# Interface mutations in a minibinder designed against a bacterial oxidoreductase

A tyrosine, set between an isoleucine and a glutamate on a β-strand, marked the site examined on this bacterial oxidoreductase. The binder was an 86-residue miniprotein. All structures and binding outcomes were computed predictions, and none was checked by experiment.

Target sequence: MGWFRRKSASRNSDSLSTQELQHLEQFSRTRRGVEAYTEPQTNVTAMTVVLIAHDGEWTRRRVGSHKQAAQLAERLAIPIYEVAAAGYPPRMREWTRRQKERKAV

Starting binder sequence: QEEEEAERAFRRAIARLIRKARRLRREYKAFFYVRLRGGKVYVYFRVRFADGDSELEVEVEMSKRTFRRLRRRFREFFREALEELR

Predicted complex (target, then binder):
């Protein structure tokens, strides 16, 4: 028997913690053109929200539901899209490519 | 063109909603969300007032192809609409 049981860890996957919310708020506050995207829950993954800035920088967190993600987007005053409707924006891939190029110097 | 007509209809619907929200002269927050339902894309623009019980909403339906072709224009348009409401 471990000191920190799986029961406690699994509950954190269903909603944003205070620290996670503060991270997302700071990401949105410090960057321009932030938009939110939801990735659907699957049998093996939780639903996620991805914040993507104007330059393509992004951050991703688990959320408990579409409603929670929509409430977050409303709080941040940013648009929210389902990935199934919109697809990921190309700037996200371009950002990832630029980060790889910097590291490969 | 069908894409230009969809963009104009969306812009007009949002402009009408913004004017109505401003006439009510209450503190509000606005957000956009885009969802896929039954093979069609629905773009929502919602204004929620500070009392939490009142809201105004515009819903515009378009094909997935039309939405994806207009994405860059919608990103700019969404930003402008949010700034206009602040």
């Amino acid at each position: 028997m471990g000191w920190f049981r799986r029961k406690s860890a699994s509950r954190n996957s269903d909603s944003l913690s205070t620290q996670e919310l503060q991270h997302l708020e700071q990401f949105s506050r410090t960057r321009r053109g932030v938009e939110a995207y939801t990735e659907p829950q699957t049998n093996v993954t939780a639903m996620t929200v991805v914040l993507i800035a104007h330059d393509g920088e992004w951050t991703r967190r688990r959320v408990g539901s579409h409603k929670q993600a929509a409430q977050l987007a409303e709080r941040l005053a940013i648009p929210i899209y389902e990935v199934a409707a919109a697809g990921y924006p190309p700037r996200m891939r371009e950002w990832t490519r630029r980060q790889k190029e910097r590291k490969a110097v | 063109q069908e894409e230009e007509e969809a963009e104009r209809a969306f812009r007009r619907a949002i402009a009408r909603l913004i004017r109505k929200a401003r006439r009510l002269r209450r503190e509000y927050k606005a957000f956009f969300y885009v969802r896929l339902r039954g093979g069609k894309v629905y773009v929502y623009f919602r204004v929620r007032f500070a009392d939490g019980d009142s809201e105004l909403e515009v819903e515009v339906e378009m094909s997935k192809r039309t939405f994806r072709r207009l994405r860059r224009r919608f990103r700019e348009f969404f930003r402008e609409a949010l700034e206009e409401l602040r």

In the starting model, the binder's first strand paired with that target strand through backbone hydrogen bonds from binder F32 and V34 to target I80 and E82. Binder V34 and F67 lay against the target tyrosine, Y81, and the binder's second helix reached from target P79 to the A84–A86 turn. Each round mutated the working design, meaning the best design up to that point.

## 1. K64->R

Following K64->R, the complex was predicted to be about equally stable. In the second helix, the lysine had only grazed target A84 and A85, whereas arginine hydrogen-bonded to the A84 backbone. Binder F78 also gained contact with target I78. These additions apparently counted for little, and K64 stayed.

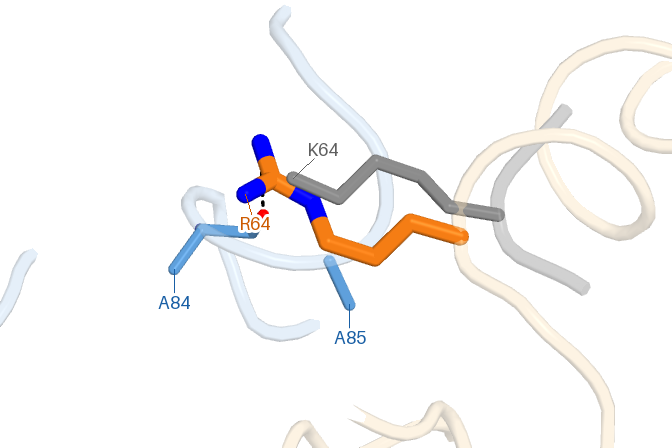
K64->R, with the old side chain in gray, the new one in orange, and target A84 and A85 in blue. Dashes in these pictures mark polar contacts in a single prediction; a bond that most other predictions lack is treated as absent in the text.

## 2. V34->A, R68->Q and L82->Y

Together, V34->A, R68->Q and L82->Y were a probable impairment to modelled binding and were discarded. The variant could not be placed reliably on the target. Alanine may have left a gap beside target Y81, and glutamine may have lost the arginine's hydrogen bonds to the target A84 and A85 backbone. Binder L82 had made no persistent contact. The three effects could not be separated.

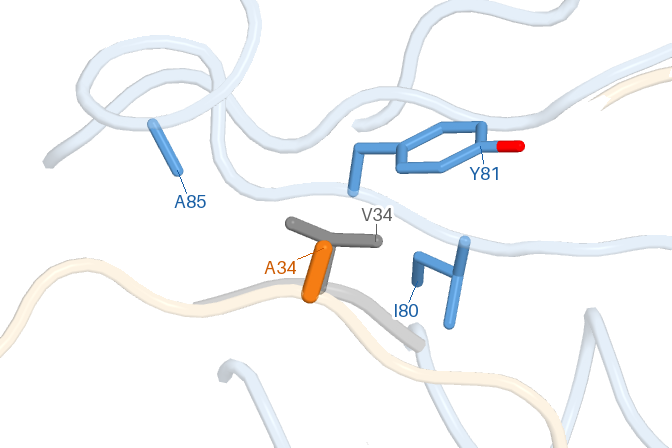
V34->A with target I80, Y81 and A85.

## 3. Y33->L

When Y33->L was put into the binder, predicted affinity rose sharply, and the mutation entered the working design. Both side chains rested on target I80 from the first strand. Elsewhere, binder R75 gained a salt bridge to target E35, and binder L82 met target I78. The smaller aliphatic residue may have fitted the isoleucine better and let the second helix settle.

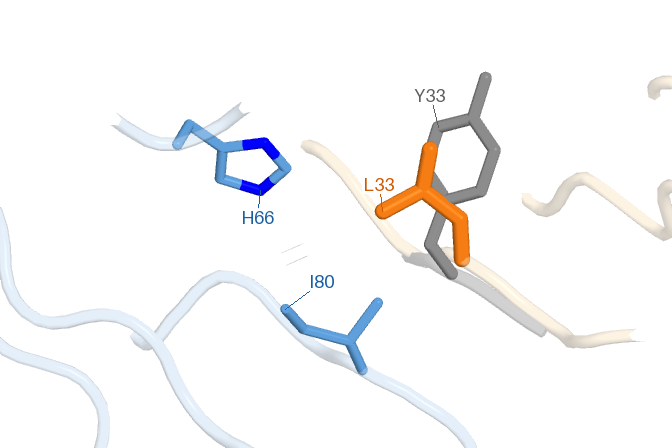
Y33->L with target H66 and I80.

## 4. F31->L

The F31->L variant had higher predicted affinity than the working design and replaced it. Leucine kept this first-strand position against target E74. Binder R46 gained a salt bridge to that glutamate and binder F78 reached target I78, while binder R48, F78 and L82 lost packing against target E74, Y81 and I78, respectively. Reduced bulk perhaps allowed a more favorable arrangement around the target helix.

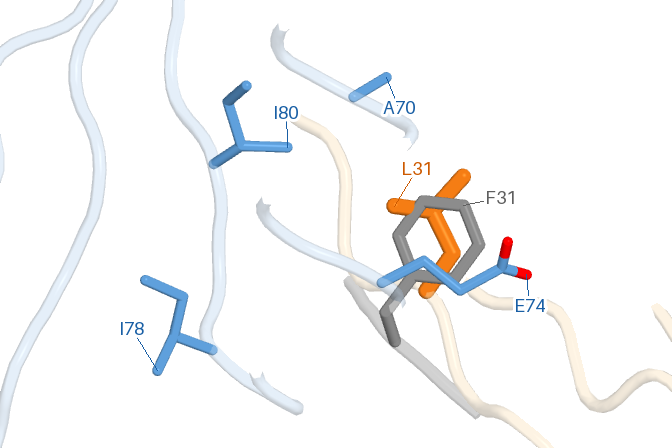
F31->L with target A70, E74, I78 and I80.

## 5. F78->Y

Predicted affinity for F78->Y was essentially unaltered. In the second helix, tyrosine preserved the packing against target I78 and P79, touched target A77, and hydrogen-bonded to that loop's backbone. The new bonds may only have repaid the cost of removing water from the hydroxyl. The mutation was not adopted.

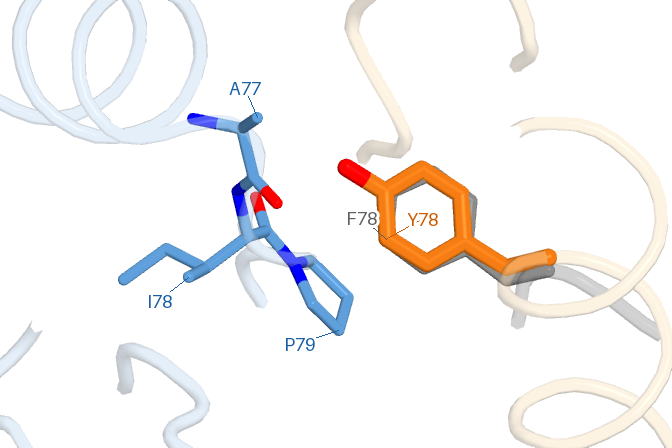
F78->Y with target A77, I78 and P79.

## 6. K64->R

Under K64->R, now in the background carrying L31 and L33, modelled binding was largely unaffected. Arginine leaned on target A85, where lysine had made only glancing contact, but formed no hydrogen bond this time. The position seemed indifferent to which basic residue it held, and lysine remained.

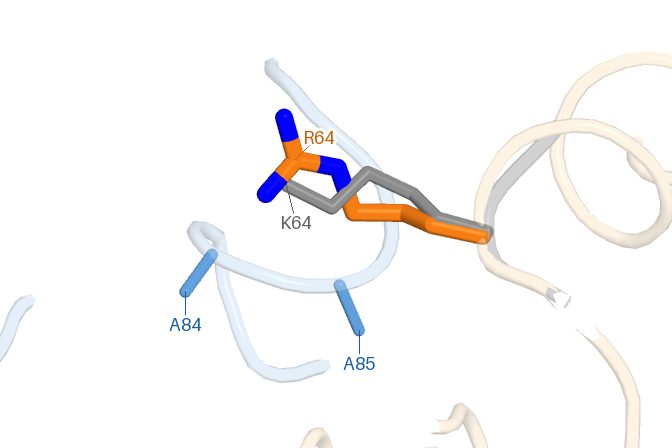
K64->R beside target A84 and A85.

## 7. A30->M

Following A30->M, the computed stability of the complex was about the same. Methionine, like alanine, merely brushed target E74 from the first strand. The longer side chain apparently found no additional surface to cover, and A30 was retained.

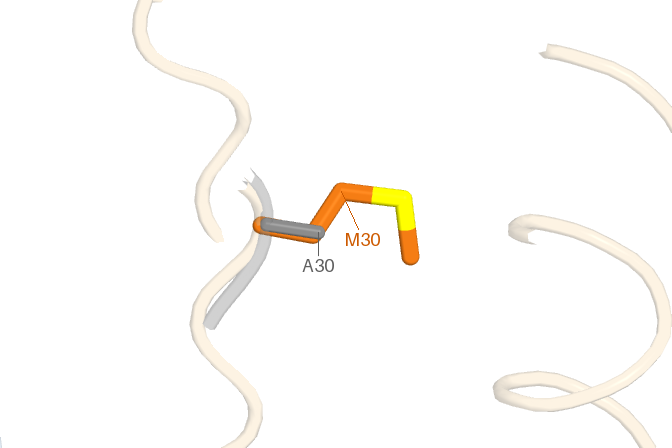
A30->M, with no target residue near enough to be drawn.

## 8. L33->Y, R72->E and F78->Y

The combination of L33->Y, R72->E and F78->Y was a probable wash for predicted binding and was not kept. Binder Y33 stayed on target I80 but lacked the contact leucine now made with target H66. Binder position 72 had no lasting target contact with either charge. Binder Y78 again bonded to the target A77 and I78 backbone, and binder L31 gained target A73.

Reversing the large gain of round 3 might have been expected to hurt. The accompanying mutations may have compensated, or leucine at 33 may have mattered less once L31 was present; the contacts did not settle this.

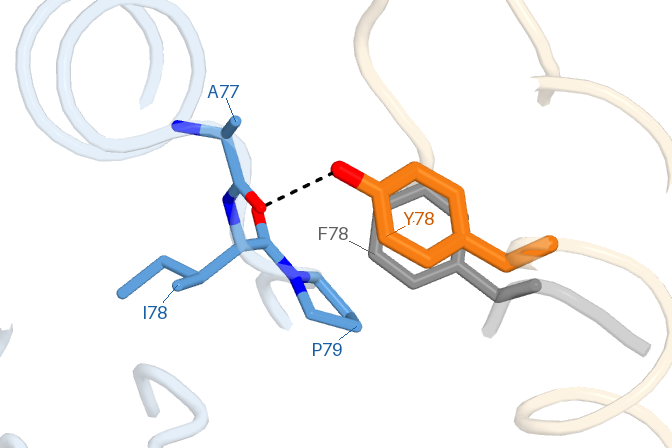
F78->Y beside target A77, I78 and P79.

## 9. F32->N, V34->T and R68->E

When F32->N, V34->T and R68->E were introduced, predicted affinity fell steeply, and the set was dropped. No dependable bound arrangement emerged. Binder F32 and V34 had covered target P79 and Y81 while pairing the strands, so polar replacements plausibly weakened that hydrophobic seal. Glutamate also could not donate the arginine's hydrogen bond to the target A85 backbone. No single cause was isolated.

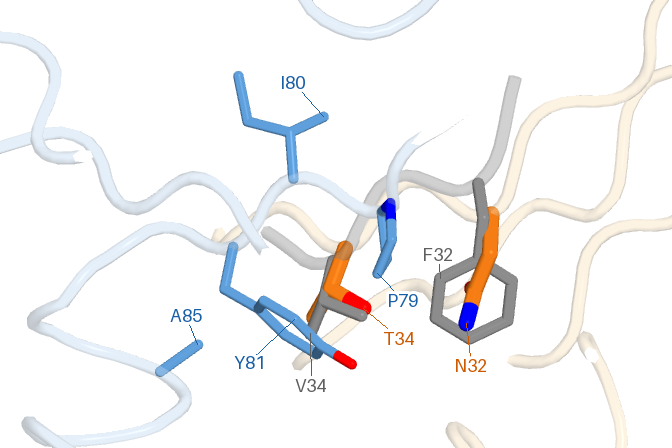
V34->T and F32->N, laid onto the earlier design's pose, with target P79, I80, Y81 and A85.

## 10. V34->I, R35->N and R68->E

The variant with V34->I, R35->N and R68->E had far lower predicted affinity than the working design and was rejected. Its position on the target was uncertain. Isoleucine added bulk where valine had met target Y81, and asparagine could not replace the arginine's salt bridge to target E82. Binder position 68 again lost its hydrogen-bond donor. Any of these might have contributed.

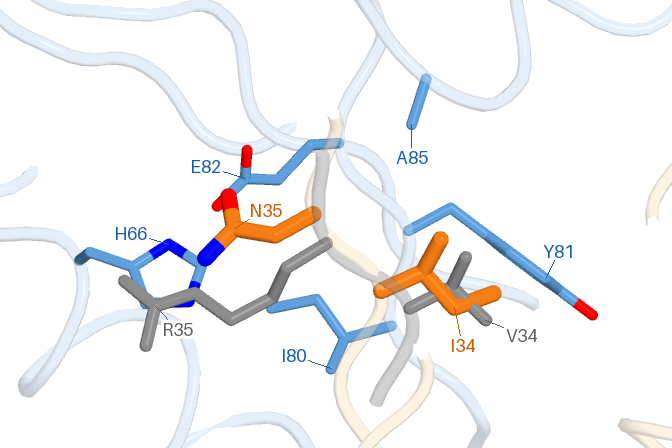
V34->I and R35->N with target H66, I80, Y81, E82 and A85.

## 11. F32->D

Predicted affinity for F32->D was severely compromised, so phenylalanine stayed. This mutation alone left no credible model of the complex. The ring had lain against target P79 while its backbone bonded to target I80. Aromatic rings pack well on proline, whereas aspartate probably both removed that packing and brought a poorly solvated charge beside the paired strands.

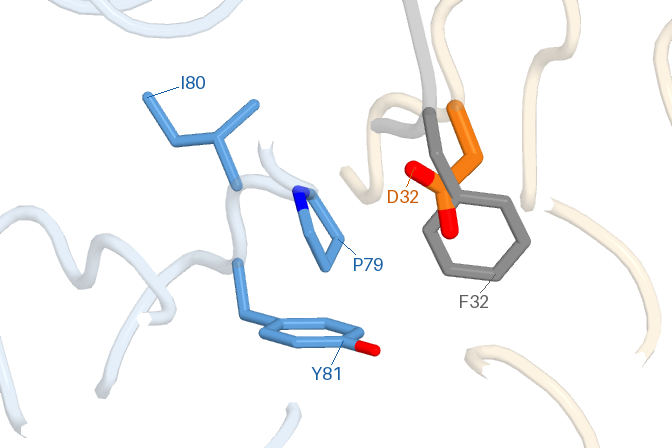
F32->D with target P79, I80 and Y81.

## 12. V34->I

Under V34->I alone, modelled binding was worse, and valine was retained. Isoleucine kept the backbone bonds to target I80 and E82 and the contact with target Y81, so the contacts did not explain the loss. A snug space with little room for one more carbon was a plausible reason.

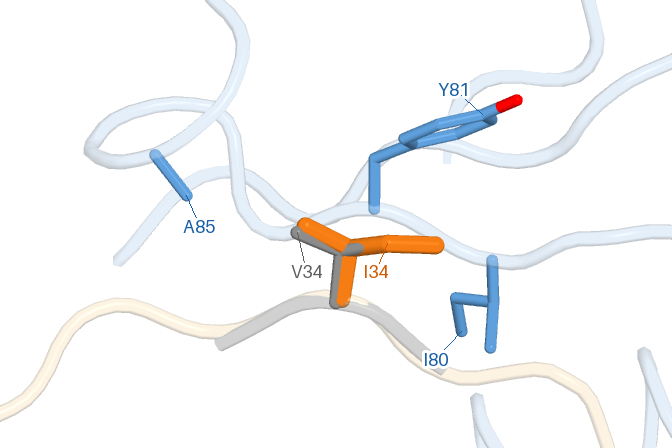
V34->I with target I80, Y81 and A85.

## 13. R35->E

Following R35->E, the complex was predicted to be roughly as stable as before. Arginine had packed against target H66 and formed a salt bridge with target E82, while glutamate only skimmed those residues and target A85. Tolerance of a charge reversal suggested that this ion pair contributed little, as is common near solvent. The working design kept R35.

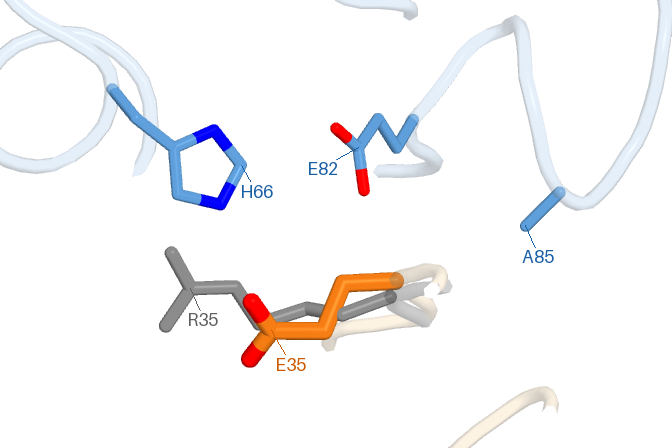
R35->E with target H66, E82 and A85.

## 14. R68->E

By itself, R68->E was a probable wash for computed binding and was not carried forward. This second-helix residue lost its hydrogen bond to the target A85 backbone, leaving faint contact with target A85 and A86. The bond therefore appeared dispensable. The losses in rounds 9 and 10 more likely arose from the strand mutations, alone or in combination with this one.

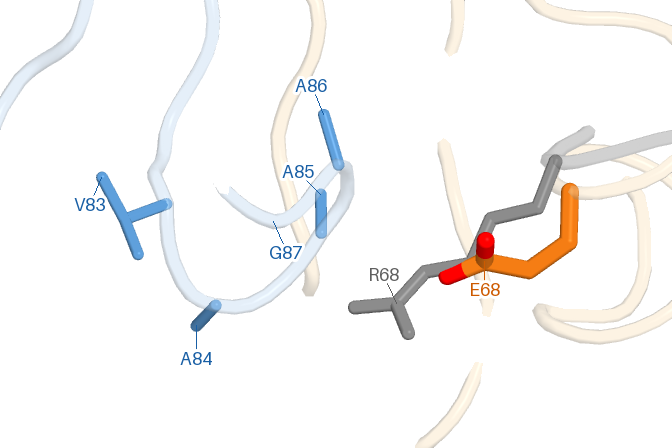
R68->E with target V83, A84, A85, A86 and G87.

## 15. V34->W, F67->I and F78->Q

When V34->W, F67->I and F78->Q were put in, predicted affinity dropped greatly, and all were discarded. No trustworthy complex was obtained. Tryptophan was probably too large beside target Y81, while the helix mutations removed the rings that had covered target Y81 and A86 and target I78 and P79. Three hydrophobic contacts changed at once, so their shares were unknown.

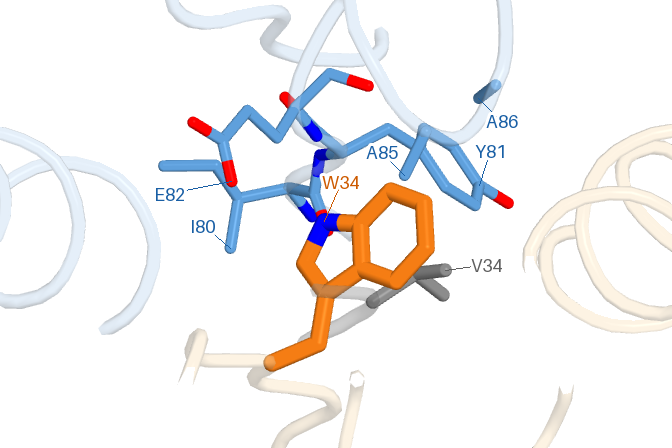
V34->W with target I80, Y81, E82, A85 and A86.

## 16. Y28->V, R68->L and F78->Y

The variant with Y28->V, R68->L and F78->Y had higher predicted affinity and became the working design. Binder position 28 had no regular target contact before or after. Binder L68 traded the arginine's hydrogen bond for packing on target A86, and binder Y78 bonded to the target A77 and I78 backbone. Binder R71 gained a salt bridge to target E35 and contact with target Y81. Binder L31 reached target A73, while binder R46 lost its bridge to target E74.

Leucine plausibly suited the alanine-rich turn, and F78->Y alone had been neutral, but the gain could be assigned only to the combination.

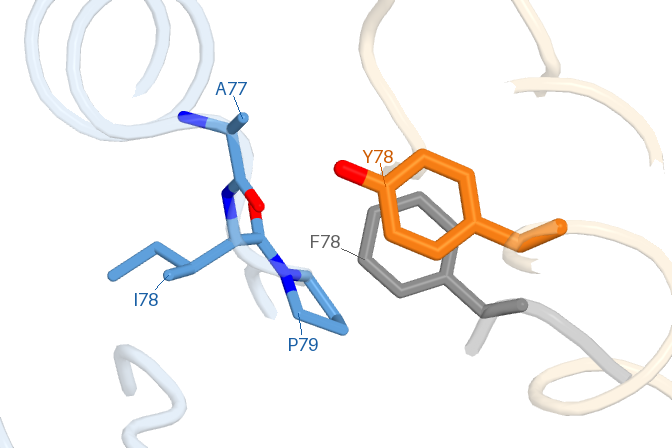
F78->Y alongside target A77, I78 and P79.

## 17. V34->I, F67->Y and L82->K

Under V34->I, F67->Y and L82->K, modelled binding was much worse, and none was kept. Binder I34 preserved the strand contacts, but binder Y67 lost target Y81 while still touching target A86. Binder L68 lost its packing, and binder R71 lost its bonds to target E35 and Y37. New contacts, including hydrogen bonds from binder K82 to the target A77 backbone and binder R75 to target Y81, did not compensate. Disturbed packing around the target tyrosine may have compounded the penalty seen with V34->I alone.

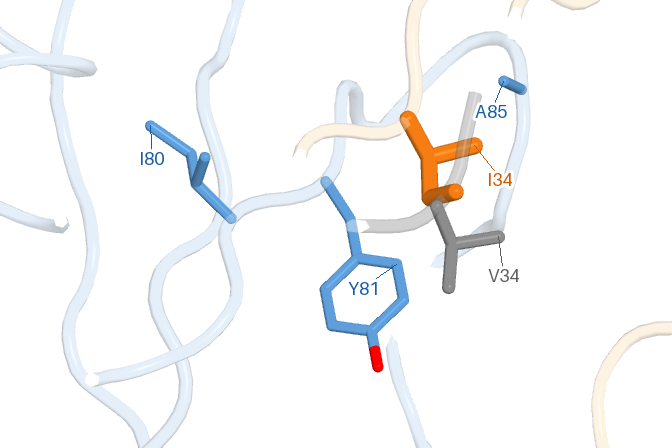
V34->I beside target I80, Y81 and A85.

## The final design and the preferences of the site

The best design came from round 16. It carried Y28->V, F31->L, Y33->L, R68->L and F78->Y, had a confidently modelled interface, and was predicted to bind far better than the start.

Final binder sequence: QEEEEAERAFRRAIARLIRKARRLRREVKALFLVRLRGGKVYVYFRVRFADGDSELEVEVEMSKRTFLRLRRRFREFYREALEELR

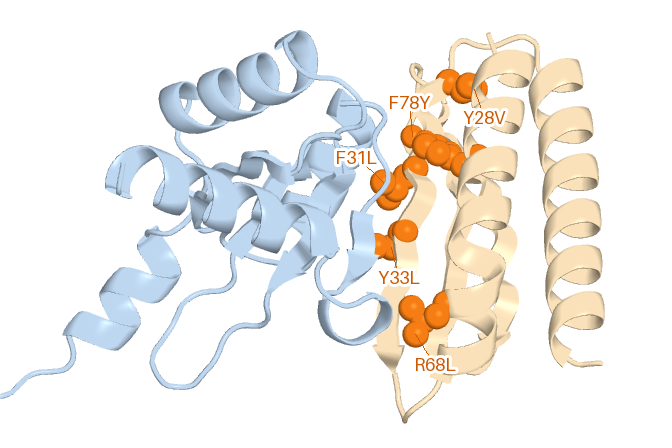
The final complex, with the target in pale blue, the binder in pale orange, and side chains that differ from the start as orange spheres.

The predictions favored a binder strand paired with target I80–E82, presenting phenylalanine at position 32 to target P79 and a compact valine at 34 to target Y81. Leucine in place of aromatics at binder 31 and 33 gave the only gains from single mutations, although the advantage at 33 may have depended on context.

On the binder's second helix, the favored arrangement had F67 against target Y81, phenylalanine or tyrosine at 78 against target I78 and P79, L68 on target A86, and R71 and R75 paired with target E35. Support for F67, L68 and those arginines came only from contacts and combined mutations. The single substitutions tried at binder 30, 35, 64 and 68 made little predicted difference, even when they removed a salt bridge or added a hydrogen bond.

The predictions argued against an acidic residue at binder 32 and extra bulk at 34. They also disfavored combinations that shrank residue 34, made both strand anchors polar, or disturbed the packing around target Y81.